The target is the EIIB subunit of a PTS transporter from an uncultured Clostridium species, possibly a single domain of it: MKDIVSGKIKVEEVAEKPKVRAKKDGLAGIAEGLLEAIGGKENIEVLDNCVTRLRLTLKDASIIDEPRIKALGAKGIMKLGSNNVQIIMGTLADPIAGEMKKLV

The starting binder is an antibody Fv: VH: QVKLVQSGAEVKKPGASVKVSCKASGYTFTKSFFAWVRQAPGQGLEWIGEIFAYDGDPNYAQKFQGRATMTADTSTSTVYMELSSLRSEDTAVYYCARSTEKYEIMSVWGQGTTVTVSS VL: DIQMTQSPSSLSASVGDRVTITCQASQDIYKAVNWYQQKPGKAPKLLIYYSNKLQSGVPSRFSGSGSGTDYTFTISSLQPEDIATYYCQQDGFITYTFGGGTKVEIK

Predicted starting complex, target first:
């Protein structure tokens, strides 16, 4: 199978984590995808953030789609106890949290 | 006090490997990212990669994929970076840097480790 | 990986001058650019994050701006203690990238 090198990416891009193709451009698309990947707005009890991290309390943290969260650009995911989750996004965390809050 | 202490200087021949250590204190180790950044003499900063101590999952810059290996040892609060197939252009000071919930973005740096690669 | 093209590579200016440094990203980084100051023999120090936010304790003569691919770092009135090399760095993707650096000297 021909790699995406000829179309979207170069080389196999084996150095990069897999990415979900965004259906919407920019931060709004990432926020929408993250909201889906954490189980939708009905799964959220607290949506907060610091400079580099989303800080979530969920109703059920076991249902989150970690591979998709990573594909949306998360550098890491930390489960801190039942249903407390941090998603590390770099300095995009604050603007992404803002976009997510518009959807809940 | 949040602090990073790196291993001492290394002299290596081309084709060898080097493993640099970075011992962390003063904050919960497993909540931290550790980045490795190098600086060749008279040159700029070059990001090699990082590791999340929570799960030991690294991310590497494309240039170093396949040559750099990063690991984290929670029992000693130490991260390691190994660079293989060394060349003279790998001569540099290698820094570790830490980001945490409190000290976000690379704001805590080690003292640097000089690695010299020469015949 | 994202390329960050920083210019100029060096500059020389007088105390009190306005200094401007630019970085161009190879693609949109959504303002996820940080600016660092590095003095000889020392580790870099964060000054600006997310394009235009001033890190705590950093003098207000330092500022940043930009969006999309084009970003600017400004020292409104250069001081003697600002002699350093300045770097942009993107963090909007899984891999980070530094610009090539700008060495700032007082003439």
């Amino acid at each position: 199978m021909k790699d995406i090198v000829s179309g979207k990416i170069k080389v196999e891009e084996v150095a990069e984590k897999p990415k979900v193709r965004a259906k919407k451009d920019g931060l709004a698309g990432i926020a929408e995808g993250l909201l889906e990947a954490i189980g939708g707005k009905e799964n959220i009890e607290v949506l907060d953030n610091c400079v580099t991290r989303l800080r979530l309390t969920l109703k059920d943290a076991s249902i989150i789609d970690e591979p998709r969260i990573k594909a949306l650009g998360a550098k890491g995911i930390m489960k801190l106890g039942s249903n407390n989750v941090q998603i590390i996004m770099g300095t995009l965390a604050d603007p992404i949290a803002g976009e997510m809050k518009k959807l809940v | 006090q949040v602090k990073l202490v790196q291993s001492g200087a290394e002299v290596k021949k081309p084709g060898a490997s080097v493993k640099v250590s970075c011992k962390a204190s003063g904050y919960t180790f497993t909540k931290s990212f550790f980045a490795w950044v190098r600086q060749a003499p008279g040159q700029g900063l070059e990001w090699i990669g990082e590791i999340f101590a929570y799960d030991g999952d690294p991310n590497y810059a494309q240039k170093f994929q396949g040559r750099a290996t990063m690991t984290a040892d929670t029992s000693t609060s130490t991260v390691y970076m190994e660079l293989s197939s060394l060349r003279s252009e790998d001569t540099a000071v290698y820094y570790c840097a830490r980001s945490t919930e409190k000290y976000e973005i690379m704001s805590v740096w080690g003292q640097g480790t000089t690695v010299t690669v020469s015949s | 990986d994202i390329q960050m093209t920083q210019s100029p590579s060096s500059l020389s200016a007088s105390v009190g001058d306005r200094v401007t440094i630019t970085c161009q990203a190879s693609q949109d980084i959504y303002k996820a650019v940080n600016w660092y100051q590095q003095k000889p023999g020392k580790a870099p120090k964060l000054l600006i994050y997310y394009s235009n936010k001033l890190q705590s304790g950093v003098p207000s003569r330092f500022s940043g701006s930009g969006s999309g691919t084009d970003y600017t770092f400004t020292i409104s009135s250069l001081q003697p203690e600002d002699i350093a090399t300045y770097y942009c760095q993107q963090d909007g993707f899984i891999t980070y990238t530094f610009g090539g650096g700008t060495k700032v000297e007082i003439k």

Heavy and light chain residues carry the prefixes H: and L:, target residues carry none, and numbering runs sequentially along each chain. Every structure and binding outcome here is computed, and none is measured.

The site spans a strand surface, neighboring loops and helices. At the start, CDR-H1 and CDR-H2 cover K75, G76, M78 and I88, and salt bridges join H:E50 to K75 and H:D57 to K70. CDR-H3 reaches the loop at V51 and T52, while the light chain meets the helical residues L27, T91 and L92. This design serves as the current lead until a variant outranks it.

Trial 1 combines H:D55G, L:Y49V and L:G92N, and predicted affinity falls sharply. Originally, the framework residue L:Y49 rests against V51, while H:D55 and L:G92 graze K70 and L92. The variant cannot be placed reliably on the target, so no new contacts are available to explain the loss.

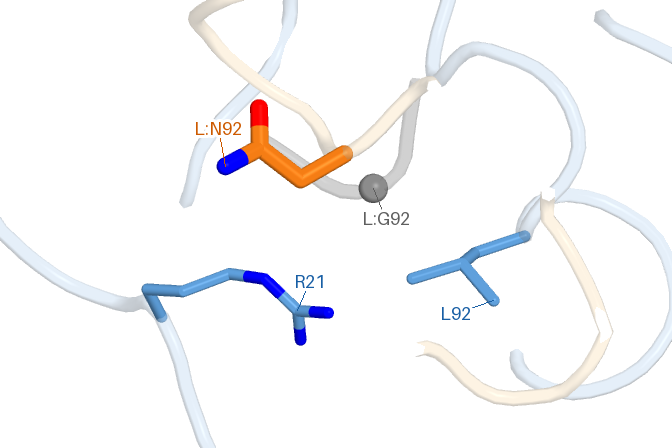
L:G92N near R21 and L92, with the old side chain gray, the new one orange and target residues blue. These views use one predicted model apiece and draw its polar contacts as dashes; the text follows the consensus of the predictions, so the two can differ.

Trial 2 makes H:P58Y, L:Y50L and L:I94G, and the modelled grip is looser than the current lead's. The binder shifts, and the new tyrosine in CDR-H2 reaches I9 and K17. However, L:L50 keeps T91 but loses P95, and L:G94 gives up packing against K17 and a backbone hydrogen bond to K75. These losses may outweigh the gain.

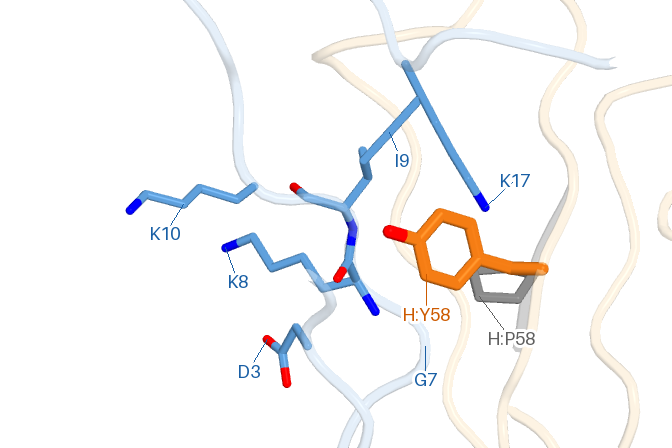
H:P58Y near I9 and K17, with the old binder laid onto the new pose.

Trial 3 introduces H:T100R, H:E101M and L:I94L, and the variant loses heavily on predicted affinity. In CDR-H3, H:E101 forms a salt bridge with R55 and a hydrogen bond with Q86. Methionine can make neither and settles against M78 and I88 as the binder moves. The arginine finds no lasting partner, and L:L94 lies against G73. The lost polar pairings are one possible cause among several.

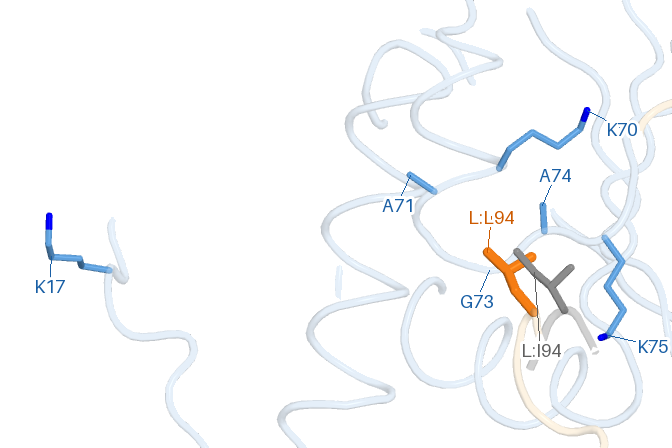
L:I94L near K17, G73 and K75.

After H:E50Y, L:Y30L and L:Y49M in trial 4, predicted affinity is essentially unchanged, and the current lead stands. H:Y50 replaces the salt bridge to K75 with packing. L:L30 keeps G26 and L27 and adds L92, while L:M49 still covers V51. These positions seem tolerant, although opposing effects could cancel.

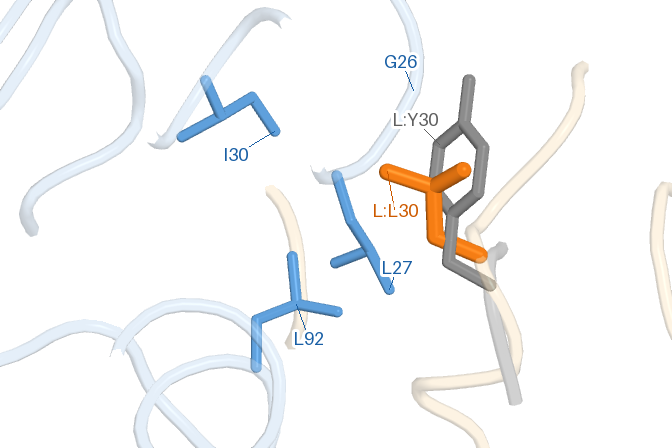
L:Y30L beside G26, L27, I30 and L92.

Trial 5 makes the single substitution H:E104L in CDR-H3, and predicted affinity increases. The glutamate lies against C50 and V51 and hydrogen-bonds to T52 and the loop backbone. Leucine simply rests against T52. The binder repositions: H:K102 and H:Y103 take over V51, H:K102 gains a backbone hydrogen bond to T52, and H:K31 loses R53 and M78. Burying a charge costs water contacts, and the glutamate's hydrogen bonds may not repay that cost. This variant becomes the current lead.

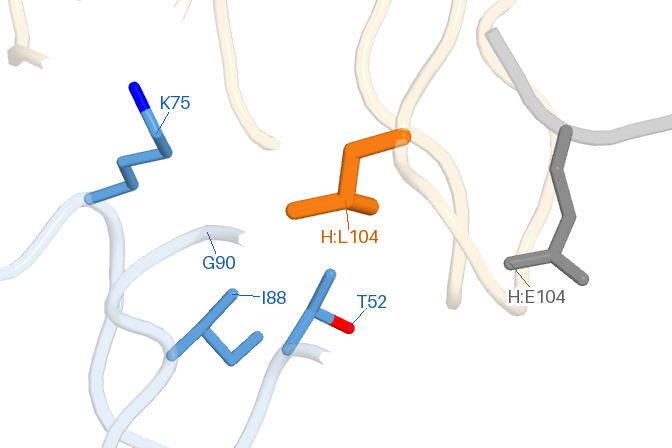
H:E104L among T52, K75, I88 and G90, with the old binder laid onto the new pose.

Trial 6 tests L:Y96D in CDR-L3, and the computed grip loosens. The tyrosine only brushes K75, whereas aspartate forms a salt bridge with it. The gain in contact does not explain the outcome, though the ring may support the surrounding loops in a way aspartate cannot.

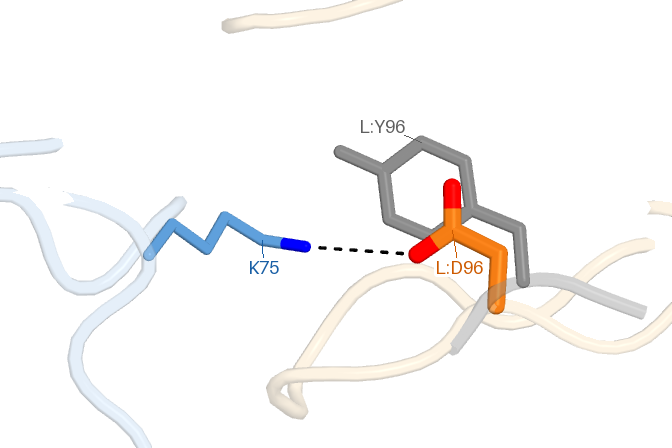
L:Y96D beside K75.

In trial 7, H:Y54Q loses to the current lead by a wide margin in predicted affinity. This CDR-H2 tyrosine lies against M78 and hydrogen-bonds to the K79 backbone. Glutamine does neither, merely skimming I77 and M78. The exposed strand appears to favor a broad ring over a flexible polar side chain.

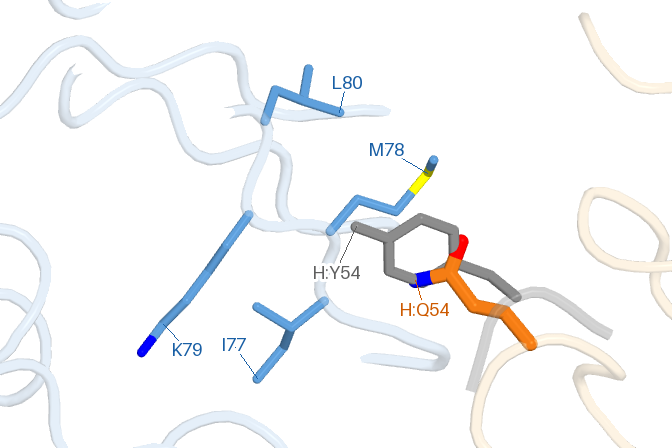
H:Y54Q along I77, M78, K79 and L80.

After H:Y54R, H:D55P and L:I94T in trial 8, predicted affinity is greatly reduced, and no dependable complex emerges. H:D55 and L:I94 have only marginal contacts to lose. Removing the ring from M78 fits trial 7, but proline could also distort CDR-H2.

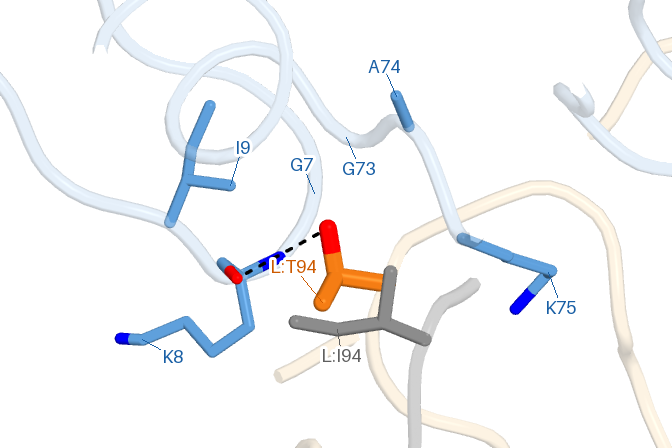
L:I94T near G73, A74 and K75.

Trial 9 places L:G92E in CDR-L3, and predicted affinity decreases. Glycine grazes L92, and glutamate manages only faint contact with T91 and L92. The binder shifts, bringing H:L104 against I88 but taking L:Y30 off L27. An unpaired charge, or simply added bulk, may suit this largely nonpolar patch poorly.

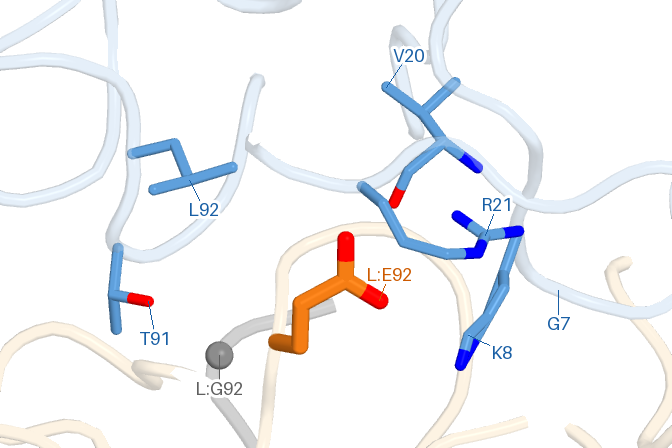
L:G92E near R21, T91 and L92.

With H:K102E in trial 10, the modelled grip is about as tight as before, and the current lead is kept. Packing against V51 disappears, but the backbone hydrogen bond to T52 survives. Tolerance of a charge reversal suggests that this side chain contributes little.

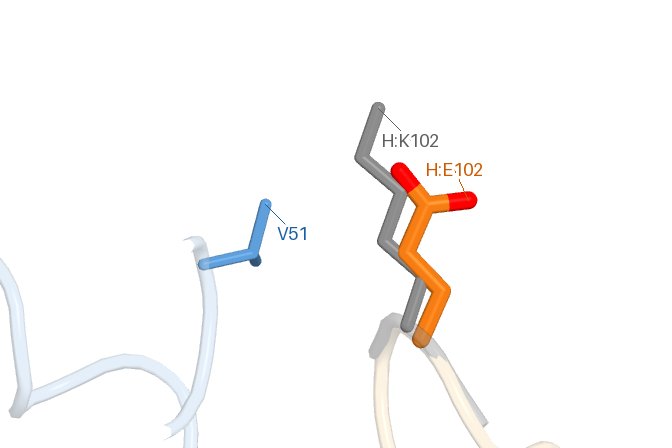
H:K102E beside V51.

In trial 11, H:F52P loses badly on predicted affinity. The CDR-H2 phenylalanine spans G76, M78 and I88, where the absence of a side chain at G76 leaves room for a flat ring. Proline removes that ring and constrains the backbone, and the variant has no trustworthy placement.

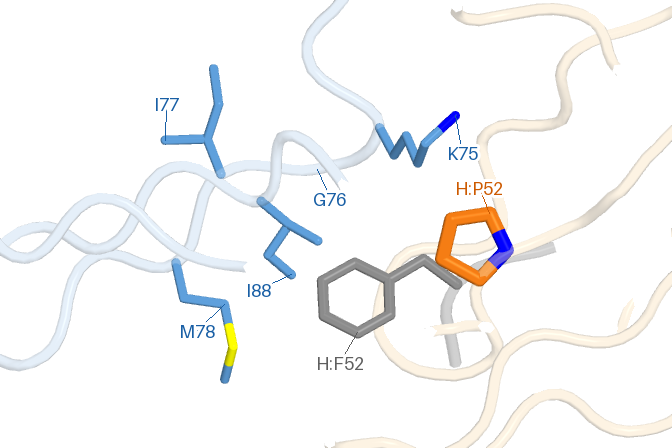
H:F52P over G76, M78 and I88.

After H:F52H in trial 12, predicted affinity is far lower. The binding arrangement is again uncertain, although histidine keeps a ring. Its smaller size and greater polarity suggest that the patch at G76, M78 and I88 needs hydrophobic cover as well as flatness.

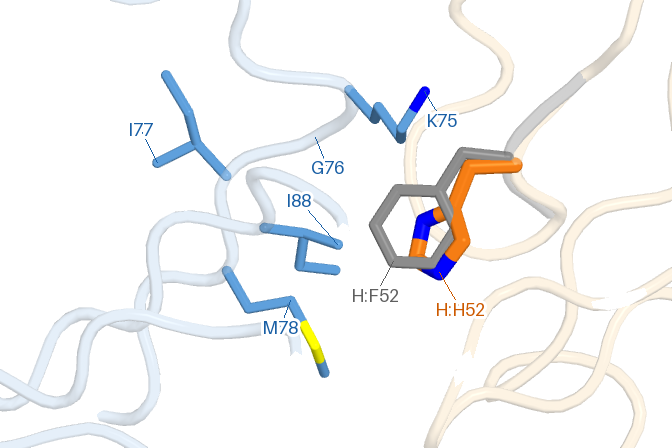
H:F52H near G76, M78 and I88, with the variant laid onto the earlier design's pose.

Trial 13 makes L:I94L alone, and predicted affinity roughly matches the current lead, which stays. Leucine turns glancing contacts with G73 and K75 into closer packing without evident benefit. This hints that the heavy chain substitutions drive the loss in trial 3, although that trial uses an earlier design.

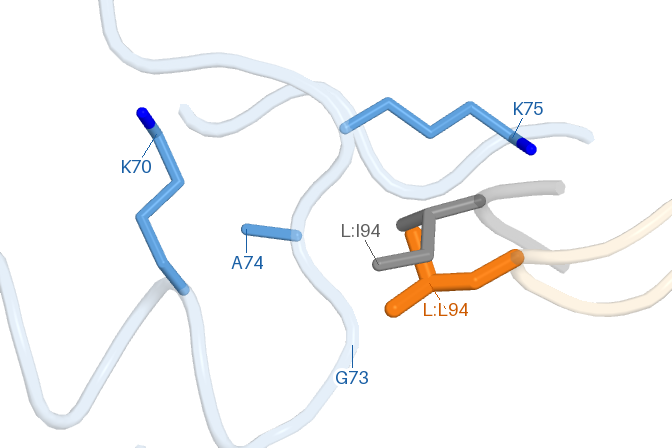
L:I94L beside G73, A74 and K75.

Trial 14 combines H:T30S, H:D55N and H:S99L, and the predicted grip is tighter. H:S30, like the threonine, stays clear of the target, H:N55 brushes I77, and H:L99 just reaches K75. The clearer changes lie elsewhere: H:N59 gains hydrogen bonds to K70 and the K75 backbone, and H:L104 now meets K75, while L:F93 loses a backbone hydrogen bond to it. The benefit may come from reseating the loops, but no one substitution can be credited. All three pass into the current lead.

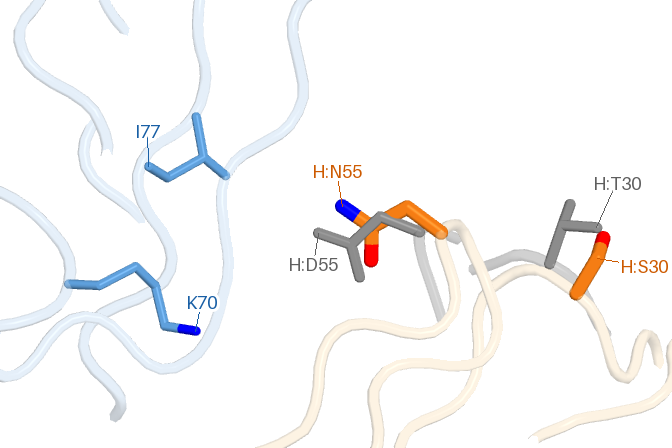
H:D55N and H:T30S, with target residues K70 and I77.

In trial 15, the variant with H:F33Y, H:Y54K and L:G92S loses heavily on predicted affinity. H:Y33 preserves the CDR-H1 contacts with K75 and I88, and L:S92 still grazes L92. H:K54, however, leaves M78, while H:F52 loses G76 and I88 and L:F93 loses L27. Given trial 7, the missing H:Y54 ring is the likeliest cause.

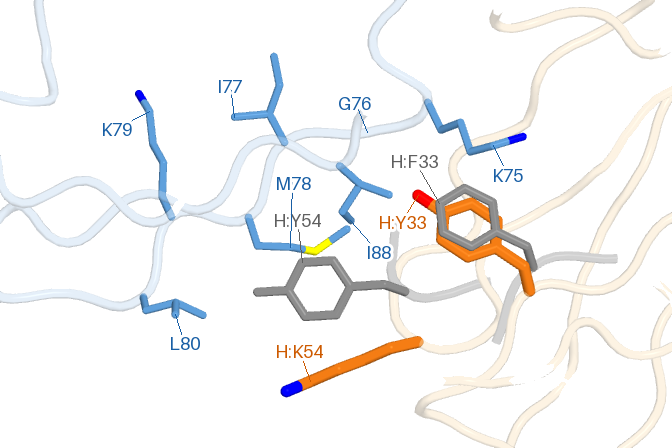
H:F33Y and H:Y54K along K75, G76, M78 and I88.

After H:E101Y, H:L104Y and L:Y50F in trial 16, predicted affinity is sharply reduced. H:Y101 gains R53, H:Y104 adds I88 to T52 and K75, and L:F50 keeps T91. The contacts do not account for the loss, though the added rings might crowd CDR-H3.

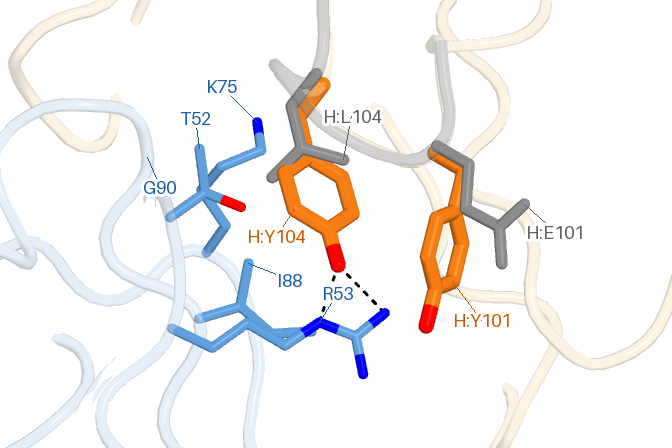
H:E101Y and H:L104Y near T52, R53, K75 and I88.

Trial 17 applies H:K102E to the newer lead, and predicted affinity is about level, so the substitution is not retained. Again V51 packing is lost and the backbone bond to T52 holds, while H:Y103 picks up T91. The backbone seems to matter more here than the charge.

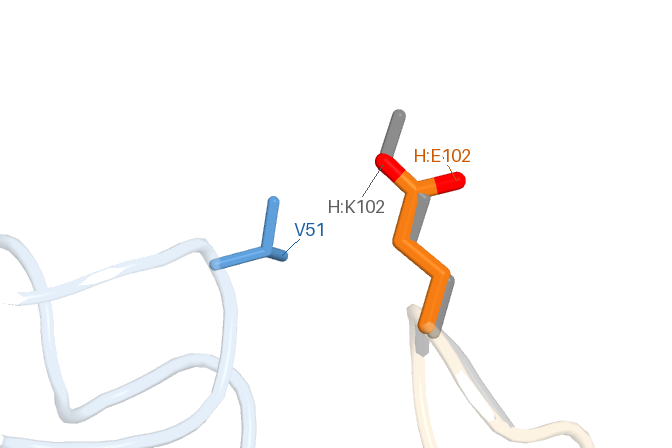
H:K102E next to V51.

With H:F52W, H:D57K and H:P58D in trial 18, the modelled grip is much looser. Tryptophan keeps the phenylalanine's contacts and adds I77, while H:D58 makes no lasting contact. H:K57 loses the salt bridge to K70, and H:N59 loses its hydrogen bonds to K70 and K75. Repulsion between the lysines is plausible, but the larger ring or the lost proline could also displace CDR-H2.

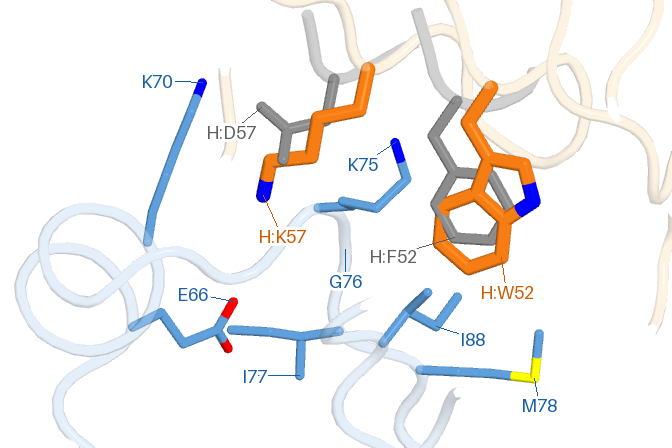
H:F52W and H:D57K near E66, K70, G76, M78 and I88.

The best design comes from trial 14 and carries H:T30S, H:D55N, H:S99L and H:E104L, with the light chain unchanged. Its interface is modelled with confidence, and its predicted binding is far stronger than that of the starting Fv.

Its sequence is: VH: QVKLVQSGAEVKKPGASVKVSCKASGYTFSKSFFAWVRQAPGQGLEWIGEIFAYNGDPNYAQKFQGRATMTADTSTSTVYMELSSLRSEDTAVYYCARLTEKYLIMSVWGQGTTVTVSS VL: DIQMTQSPSSLSASVGDRVTITCQASQDIYKAVNWYQQKPGKAPKLLIYYSNKLQSGVPSRFSGSGSGTDYTFTISSLQPEDIATYYCQQDGFITYTFGGGTKVEIK

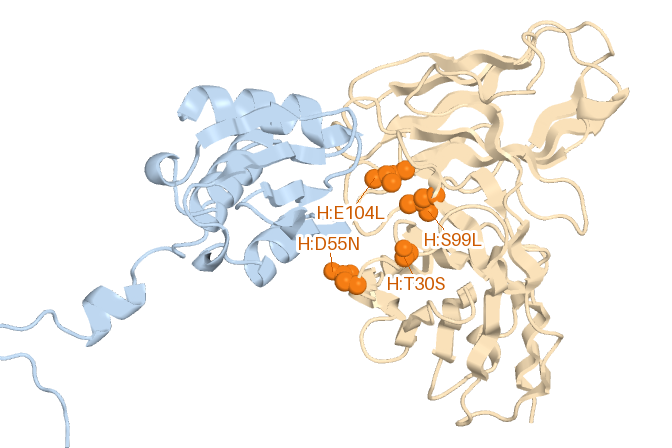
The final complex, with the target pale blue, the binder pale orange and side chains that differ from the start as orange spheres.

The predictions favor aromatic cover for this target's strand surface: H:F52 over G76, M78 and I88, and H:Y54 against M78, with H:F33 alongside at K75 and I88. They favor leucine over glutamate at H:104, next to T52, whose loop is also held by H:Y103 and the backbone of H:102. Around the lysines, the best model pairs K70 with H:D57 and H:N59, and K75 with L:Y96 and the seemingly replaceable H:E50. L:Y30, L:F93 and L:Y50 cover L27, L92 and T91.

The predictions disfavor replacing the H:F52 or H:Y54 rings with polar residues, proline at H:52, and acidic residues at L:92 or L:96. Lysine at H:57 and extra rings in CDR-H3 are also suspect, though tested only in combination. An added salt bridge or wider packing does not by itself improve predicted binding at this site.